# A helical minibinder on an SGNH hydrolase-type esterase

The binder covered a surface of an SGNH hydrolase-type esterase domain-containing protein where arginine-rich helices met a tryptophan-bearing loop. All structures and binding effects described here came from computational prediction, and none was measured.

Target sequence: MLMKIRRSCFPGVTVTMLLLVFHTANGQQTNWDSTARPDVYAPRVGLMKTFRHSRKDIVFLGNSITFWAEWSEFLENRHVKNRGIPGDNSFGVLERLGEVTNGKPAKIFVMIGINDLARNIPAEILLKNFQRIVRRIKTESPDTRIYLQTLLPTNDSFHKMTNHCNKDAVIRDVNLGLDQLAKDEKVSFVDLYSHFADEKGKLKKELTWDGVHLTAEGYLLWAAVLKRGKYLR

Starting 80-residue binder: MIDFDKLSKSEKLREQDRQFEAAIQKAQQAFDELRKEGGEDDDDEEQAEFVVFVFKRIDDDDPDADFEAYYEEWRKSKKK

Backbone model:
């Protein structure tokens, strides 16, 4: 979607604006910040760098929703590796992606973006970051099968996670864009959203405990979708 | 400046990633400063719209992106 940005850096962008010697004029707190990371980011990445890699690995890459699952035990496969970081967003995944791609894994399942949306990162920027993730994996680990998983619905009836649970329309827009991106990039698309949503488009109450994070039933459904789709074989 | 054409494909993508993130920050800064110069209140939704507007229009042959021109074009597109 974005225009091709090719050849040489963005020198005109940098020079033009820096010469105006602008400083922060006010204390607006609501601007999204592509460099922000959760407190646990650096220690989690540090731990991940100590792990051995295998070309047989099936990597689940994402945020807290990925983090909370005991994937290798749950899927009964020692090659399934957890690369979830609570609070992470698509910029954070890009920054640490080399740790995953250096291992040349067999498969990478990506679920990221609800924290982006909760911080008001535009859907178009999030979708561009998905494209960047896919292209980095293809280049750094060309034999890896890539699976783009939809964002899940949320449920605001728990009165928790307010900034995550007020994004229904933009979640659907991102999921449409993910479907198209998967087609354009010739990678796999995994529709979880339609299985997790009730008739009002809300995360089914039995699948969540705060409107965002999953119960055991939620993880069982996730595994069932993956097995039915043959994505794990 | 690094000679981009001599980079490996992986190095090119990582450099493009760094440039993209830097450009986001510069576009946000430009919006805030141009908005202040025009005497208008800050608006986070409009800042995000402007950033998206810019990135839809950046040409790979335009190393001297003119955020002031993009801001004026965006502002005109908001009028009815």
């Amino acid at each position: 979607m974005l225009m091709k940005i090719r050849r040489s850096c963005f020198p005109g962008v940098t020079v033009t604006m820096l010469l105006l010697v602008f400083h922060t004029a006010n204390g607006q707190q609501t601007n999204w910040d592509s460099t922000a990371r959760p407190d646990v980011y650096a220690p989690r990445v540090g731990l991940m760098k100590t792990f051995r890699h295998s070309r047989k690995d099936i990597v689940f890459l994402g945020n807290s929703i990925t983090f909370w699952a005991e994937w290798s035990e749950f899927l009964e496969n020692r090659h399934v590796k957890n690369r979830g970081i609570p609070g992470d967003n698509s910029f954070g995944v890009l920054e640490r992606l080399g740790e995953v791609t250096n291992g040349k894994p067999a498969k990478i399942f990506v679920m990221i973006g609800i924290n982006d949306l909760a911080r008001n990162i535009p859907a178009e920027i999030l979708l561009k970051n998905f494209q960047r993730i896919v292209r980095r994996i293809k280049t750094e680990s060309p034999d890896t099968r890539i699976y783009l998983q939809t964002l899940l619905p949320t449920n605001d009836s728990f009165h928790k996670m307010t900034n995550h649970c007020n994004k229904d329309a933009v979640i659907r827009d991102v999921n449409l864009g993910l479907d198209q991106l998967a087609k354009d990039e010739k990678v796999s698309f995994v529709d979880l959203y339609s299985h997790f949503a009730d008739e009002k488009g809300k995360l089914k109450k039995e699948l969540t405990w705060d409107g965002v994070h999953l119960t055991a039933e939620g993880y069982l459904l996730w595994a069932a979708v993956l097995k039915r789709g043959k994505y794990l074989r | 400046m690094i000679d981009f054409d001599k980079l490996s494909k992986s190095e090119k993508l990582r450099e493009q990633d760094r440039q993209f993130e830097a450009a986001i920050q510069k576009a946000q800064q430009a919006f805030d400063e141009l908005r202040k110069e025009g005497g208008e209140d800050d608006d986070d939704e409009e800042q995000a719209e402007f950033v998206v507007f810019v990135f839809k229009r950046i040409d790979d042959d335009d190393p001297d992106a003119d955020f002031e021109a993009y801001y004026e074009e965006w502002r005109k597109s908001k009028k009815k």

The binder's helix 1 ran across target Arg132, Arg136 and Phe91 toward Trp32, while helix 2 lay by target Thr30 and Pro122. Each mutant was built on, and compared with, the best design so far, called the baseline. Substituted residues always belong to the binder, and their contact partners to the target.

## The binder's two contact helices

The first mutant was p.Leu13Tyr + p.Gln19Arg + p.Phe20Leu. Leu13 had rested on target Arg136 and Thr139, Phe20 on Lys128 and Arg132, and Gln19 had no lasting partner. It underperformed the starting design in silico by a wide margin. No reliable binding arrangement emerged, perhaps because resizing Leu13 and Phe20 spoiled their fit against the long, partly nonpolar stems of the target's basic side chains.

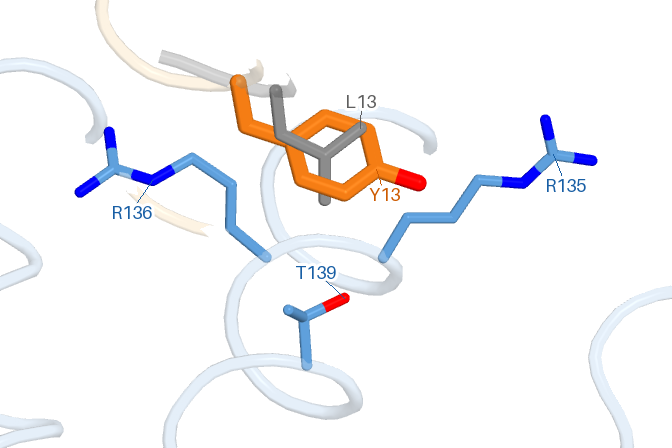
The p.Leu13Tyr site, with the old side chain gray, the new one orange, and target Arg135, Arg136 and Thr139 blue. These views use one predicted model apiece and draw its polar contacts as dashes; the text counts only contacts that most of the models share.

In p.Asp44Pro + p.Phe55Met, both substitutions fell in helix 2, where Asp44 had hydrogen-bonded to target Thr30 and Phe55 had touched Leu2. This mutant outperformed in silico and became the baseline. The binder shifted, with Pro44 against Thr30 and Met55 against Ile125. Proline can suit the start of a helix, and flexible methionine may have fitted the nonpolar isoleucine, but their contributions were not separated.

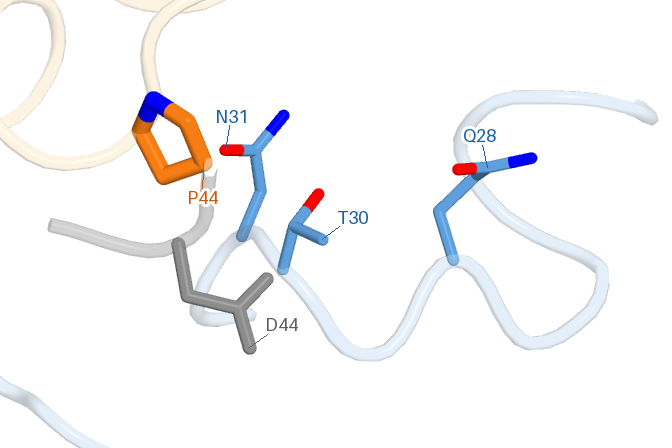
The p.Asp44Pro site beside target Gln28, Thr30 and Asn31.

Next came p.Gln29Asn + p.Asp64Tyr + p.Glu68Met. Of the old residues, only Glu68 had a regular partner, target Leu2. The mutant roughly matched the baseline in silico and was not kept. None of the new residues engaged the target consistently, suggesting that the Leu2 contact mattered little.

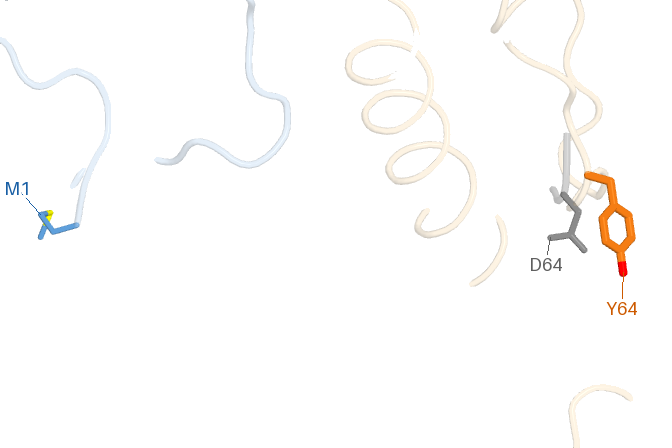
The p.Asp64Tyr site near target Met1.

## Around target Phe91

Before p.Glu21His + p.Gln47Leu + p.Ala48Asp, Glu21 had lain on target Phe91 and formed a salt bridge with Arg132. Gln47 had touched Asn31, and Ala48 had grazed Trp32 and Pro122. The mutant underperformed in silico. His21 kept Phe91 but lost the bridge, Leu47 moved to Thr30, and Asp48 hydrogen-bonded to Trp32 while contacting Pro122. Placing a charge beside those nonpolar rings may have been costly.

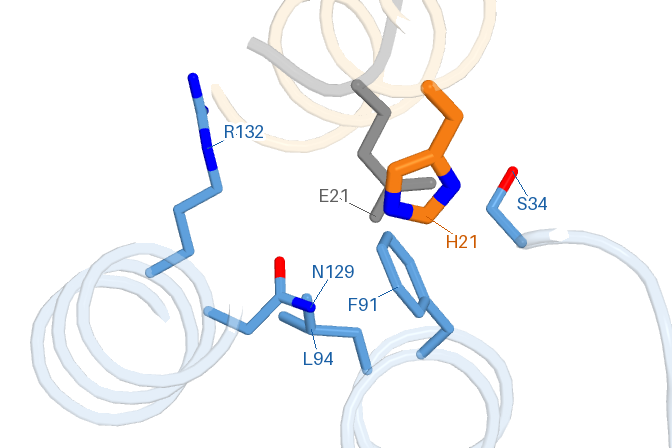
The p.Glu21His site with target Phe91, Leu94 and Arg132.

The mutant p.Phe20Lys + p.Glu21Tyr + p.Lys26Met + p.Asp64His replaced Phe20, against target Lys128 and Arg132, and Glu21, against Phe91 and Arg132, along with residues lacking stable contacts. In silico it underperformed severely, and no trustworthy complex was predicted. Lys20 would have put a positive charge among positive neighbors, one plausible cause.

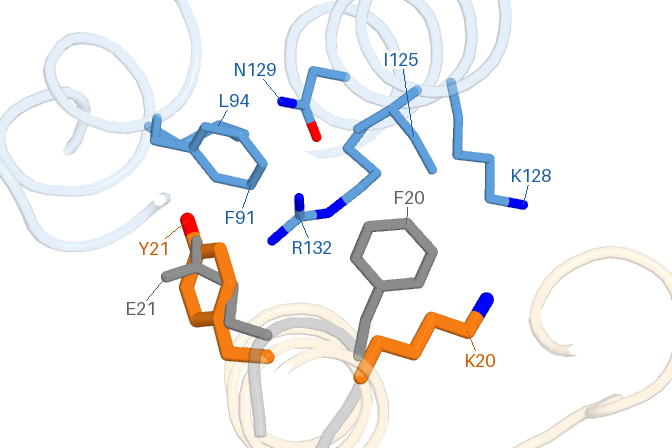
The substitutions p.Glu21Tyr and p.Phe20Lys, overlaid on the earlier pose near target Phe91, Lys128 and Arg132.

With p.Gln19Leu + p.Glu21Lys, the noncontacting Gln19 changed and the charge that had paired with target Arg132 was reversed. Performance in silico was about level, so the baseline stayed. Leu19 found no partner, and Lys21 lay on Phe91, near the similarly charged Arg37. Binder Asp61 picked up a salt bridge to Arg132 as the pose moved, possibly compensating for Glu21.

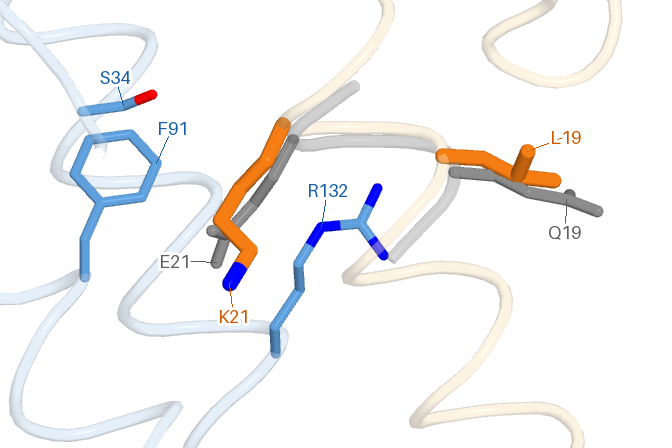
The p.Glu21Lys and p.Gln19Leu sites with target Ser34, Phe91 and Arg132.

In p.Glu21Asn + p.Lys26Tyr + p.Gln28His + p.Phe67Tyr, the contacting residues were Glu21, again at target Phe91 and Arg132, and Gln28, which had hydrogen-bonded to the Trp32 backbone. The mutant underperformed heavily in silico. Yet Asn21 hydrogen-bonded to Ser34 and Arg132, and His28 to Trp32, while the tyrosines stayed unengaged. These contacts did not readily explain so large a drop.

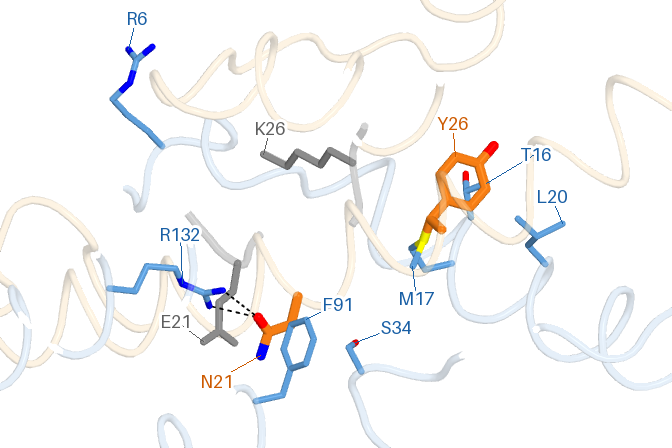
The p.Glu21Asn and p.Lys26Tyr sites, with target residues including Leu20, Ser34, Phe91 and Arg132.

## The target's Trp32 loop and neighboring helices

Arginines entered with p.Gln29Arg + p.Gln47Arg, where Gln29 had been free of the target and Gln47 had leaned on Asn31. This pair underperformed in silico. Arg47 kept that contact and Arg29 made none, but the binder moved and its Glu21 lost the bridge to Arg132. Extra positive charge may have been unwelcome near this basic surface.

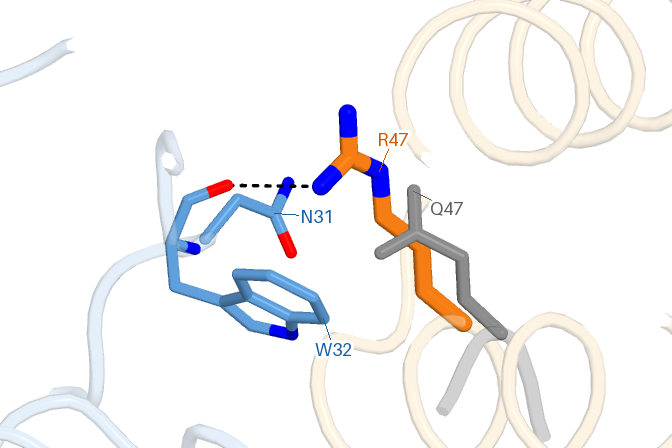
The p.Gln47Arg site beside target Asn31 and Trp32.

The mutant p.Leu13Asp + p.Arg14Asn + p.Asp17Gln + p.Val52Arg altered both helices. Leu13 had contacted target Arg135 and Arg136, and Val52 had contacted Pro122 and Glu124. Salt bridges had linked Arg14 to Glu140, and Asp17 to Arg132 and Arg136. It underperformed drastically in silico, with no dependable placement. Removing charge pairs and nonpolar packing together probably left too little support.

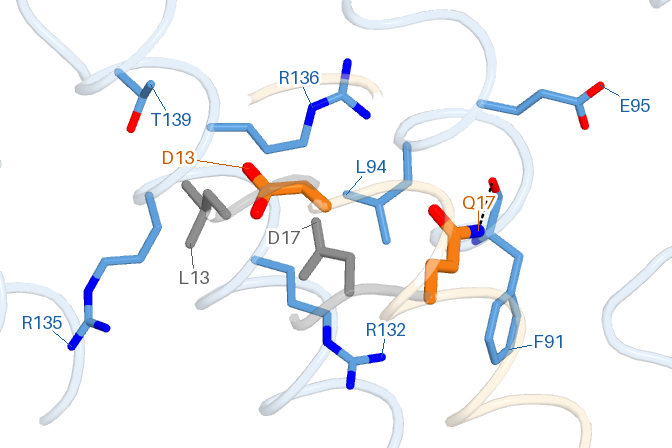
The p.Asp17Gln and p.Leu13Asp sites with target Arg132, Arg135, Arg136 and Thr139.

Among the residues replaced in p.Ile2Val + p.Lys26Gln + p.Ala48Ser + p.Pro63Phe, only Ala48 had reached the target, brushing Trp32 and Pro122. The mutant outperformed in silico and was carried forward. Ser48 hydrogen-bonded to Trp32 and sat against Pro122, while binder Met55 gained Glu124 and Lys128. Asp48 had also bonded to Trp32, so serine's advantage may have been doing so without a charge, although neither was tested alone.

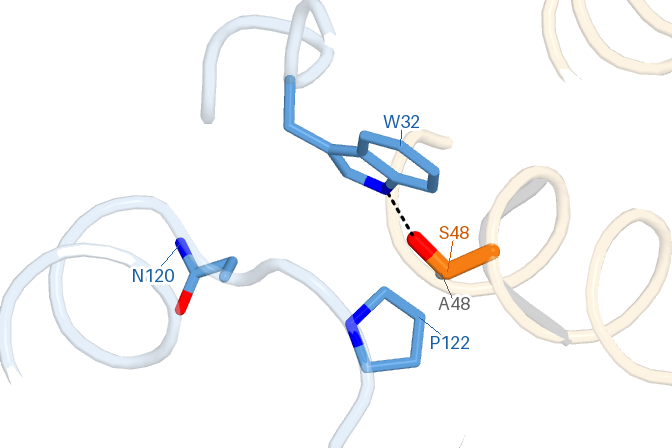
The p.Ala48Ser site near target Trp32, Asn120 and Pro122, with the old binder overlaid on the new pose.

Then came p.Asp17Glu + p.Ile24Val + p.Pro44Ala + p.Val52Gln. Asp17 had bridged to target Arg132 and Arg136, Ile24 had touched Trp32, Pro44 had met Gln29 and Asn31, and Val52 had covered Pro122, Glu124 and Ile125. In silico, the mutant greatly underperformed, yielding no credible pose. Glutamate preserved the charge at position 17, so its extra length or poorer packing at the other sites may have been responsible.

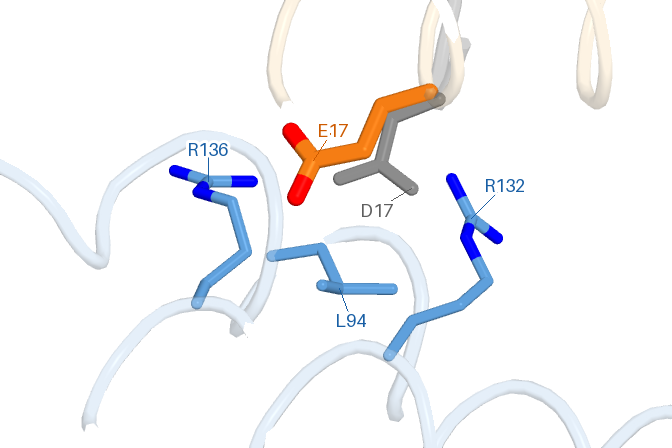
The substitution p.Asp17Glu, overlaid on the earlier pose near target Leu94, Arg132 and Arg136.

## The charged face and the binder's periphery

In p.Gln16Ser + p.Glu21Lys + p.Asp42Val, Gln16 and Asp42 had lacked lasting partners, while Glu21 had contacted target Phe91 and paired with Arg132. The mutant outperformed in silico, becoming the baseline. Ser16 hydrogen-bonded to Arg132, and Lys21, though still near Arg37, formed a salt bridge with Glu95. Val42 remained unengaged. Since Lys21 had brought no gain alongside Leu19, its value probably depended on the accompanying substitutions and the shifted pose.

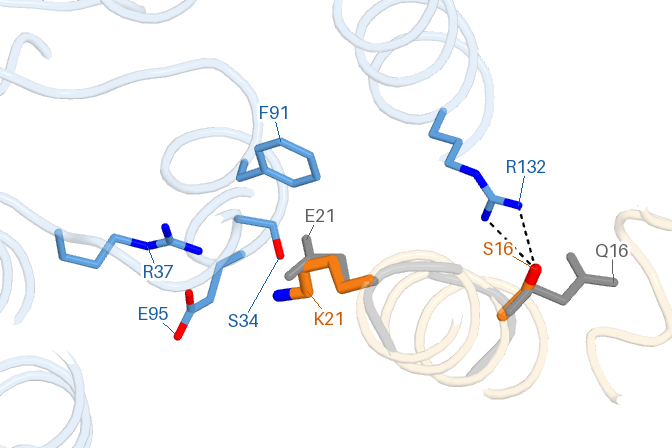
The p.Glu21Lys and p.Gln16Ser sites near target Arg37, Glu95 and Arg132, with the old binder overlaid on the new pose.

The mutant p.Ser16Asp + p.Phe20Ile + p.Lys56Arg + p.Asp60Phe changed Ser16, bonded to target Arg132, and Phe20, resting on Lys128 and Arg132. Lys56 had skimmed Glu124 and Lys128, and Asp60 had skimmed Arg132. It underperformed sharply in silico and could not be placed reliably. Every mutant lacking Phe20 had fared this way, suggesting a need for its flat ring, though other substitutions were always present.

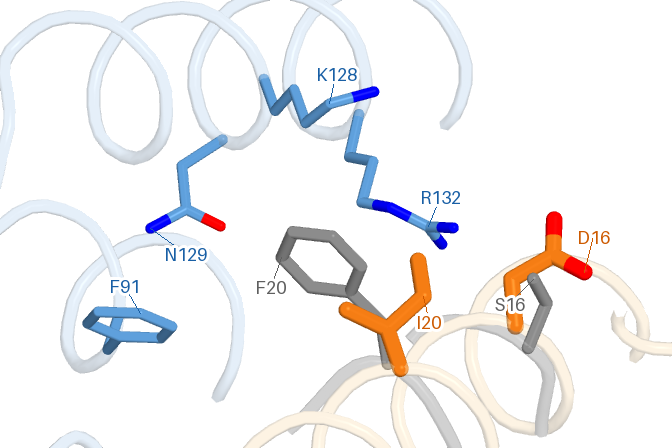
The substitutions p.Phe20Ile and p.Ser16Asp, overlaid on the earlier pose near target Phe91, Lys128 and Arg132.

For p.Val2Leu + p.Ser10Gln + p.Arg14Ala + p.Ile24Val, the old contacts included a Ser10 hydrogen bond and an Arg14 salt bridge to target Glu140. Ile24 had touched Trp32 and Phe91, and Val2 had no partner. The mutant underperformed in silico. Gln10 merely rested on Glu140, Ala14 lost contact, and Val24 reached only Trp32. Both the missing polar bonds and the thinner aromatic packing likely contributed.

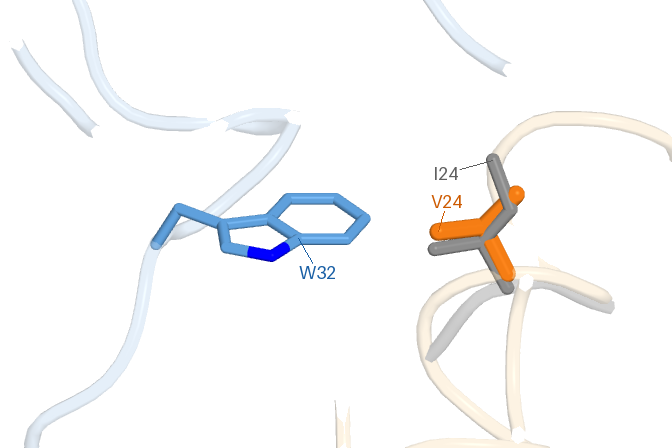
The p.Ile24Val site beside target Trp32, with the old binder overlaid on the new pose.

Ring-bearing side chains came in with p.Phe4Tyr + p.Leu13Tyr + p.Asp17His + p.Phe63Trp. Leu13 had lain on target Arg136 and Thr139, and Asp17 had touched Leu94 and paired with Arg132 and Arg136. Phe63 had grazed Arg132, and Phe4 was unengaged. The mutant underperformed in silico by a long way. Tyr13 lay on Arg135 and Arg136, His17 retained only Leu94, and binder Lys21 lost Glu95. The broken salt bridges were a likely cause.

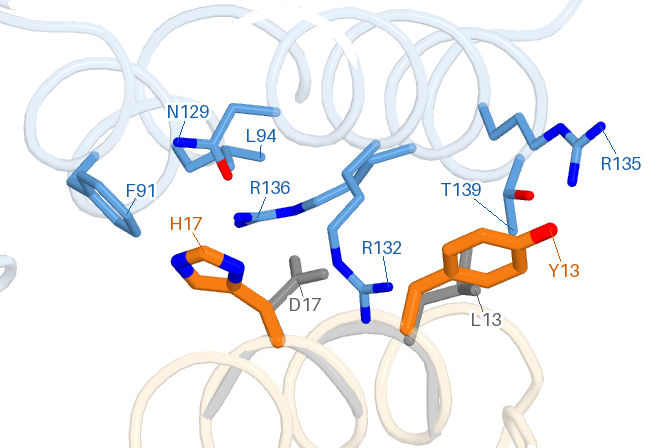
The p.Leu13Tyr and p.Asp17His sites near target Leu94, Arg132 and Arg136, with the old binder overlaid on the new pose.

The substitutions p.Glu45Lys + p.Lys76Ala + p.Lys80Gln replaced residues without regular target contacts. The mutant was about even with the baseline in silico and was not adopted. The new residues also stayed clear of the target, probably explaining the tolerance.

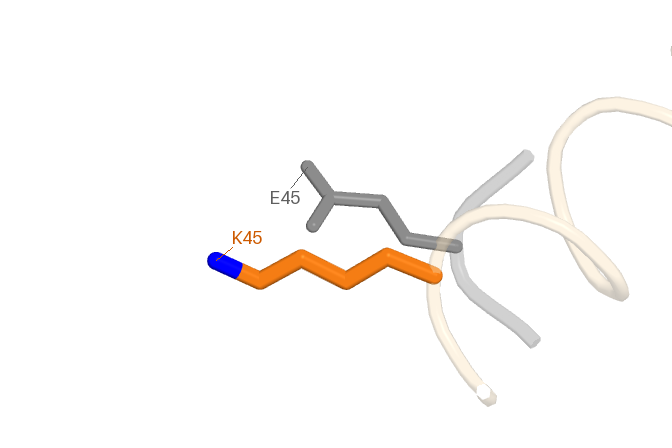
The p.Glu45Lys site, with no target residue close enough to be drawn.

## What this surface wanted

The best design carried p.Ile2Val + p.Gln16Ser + p.Glu21Lys + p.Lys26Gln + p.Asp42Val + p.Asp44Pro + p.Ala48Ser + p.Phe55Met + p.Pro63Phe. It far outperformed the start in silico, with a confidently modelled interface.

Final sequence: MVDFDKLSKSEKLRESDRQFKAAIQQAQQAFDELRKEGGEDVDPEEQSEFVVFVMKRIDDDDFDADFEAYYEEWRKSKKK

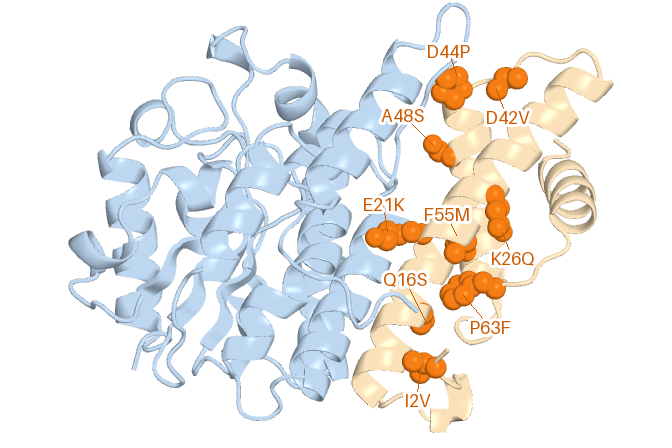
The final complex, with the target pale blue, the binder pale orange, and side chains differing from the start as orange spheres.

Because substitutions came in groups, each positional preference remained an inference. On helix 1, the predictions favored a short acid, Asp17, facing target Arg132 and Arg136, flanked by nonpolar Leu13 and aromatic Phe20. They favored Ser10 and Arg14 at target Glu140, Ile24 spanning Trp32 and Phe91, and Gln28 bonding to the Trp32 backbone. Small, polar Ser16 at target Arg132 worked in combination with Lys21 at Glu95.

On helix 2, they favored Pro44 and neutral, polar Gln47 and Ser48 at the target's Asn31–Trp32 loop, with nonpolar Val52 and Met55 over target Pro122 to Lys128. The predictions argued against replacing Asp17 or Phe20, shortening Ile24, abandoning target Glu140, putting charge at binder positions 47 or 48, or making position 52 large and polar.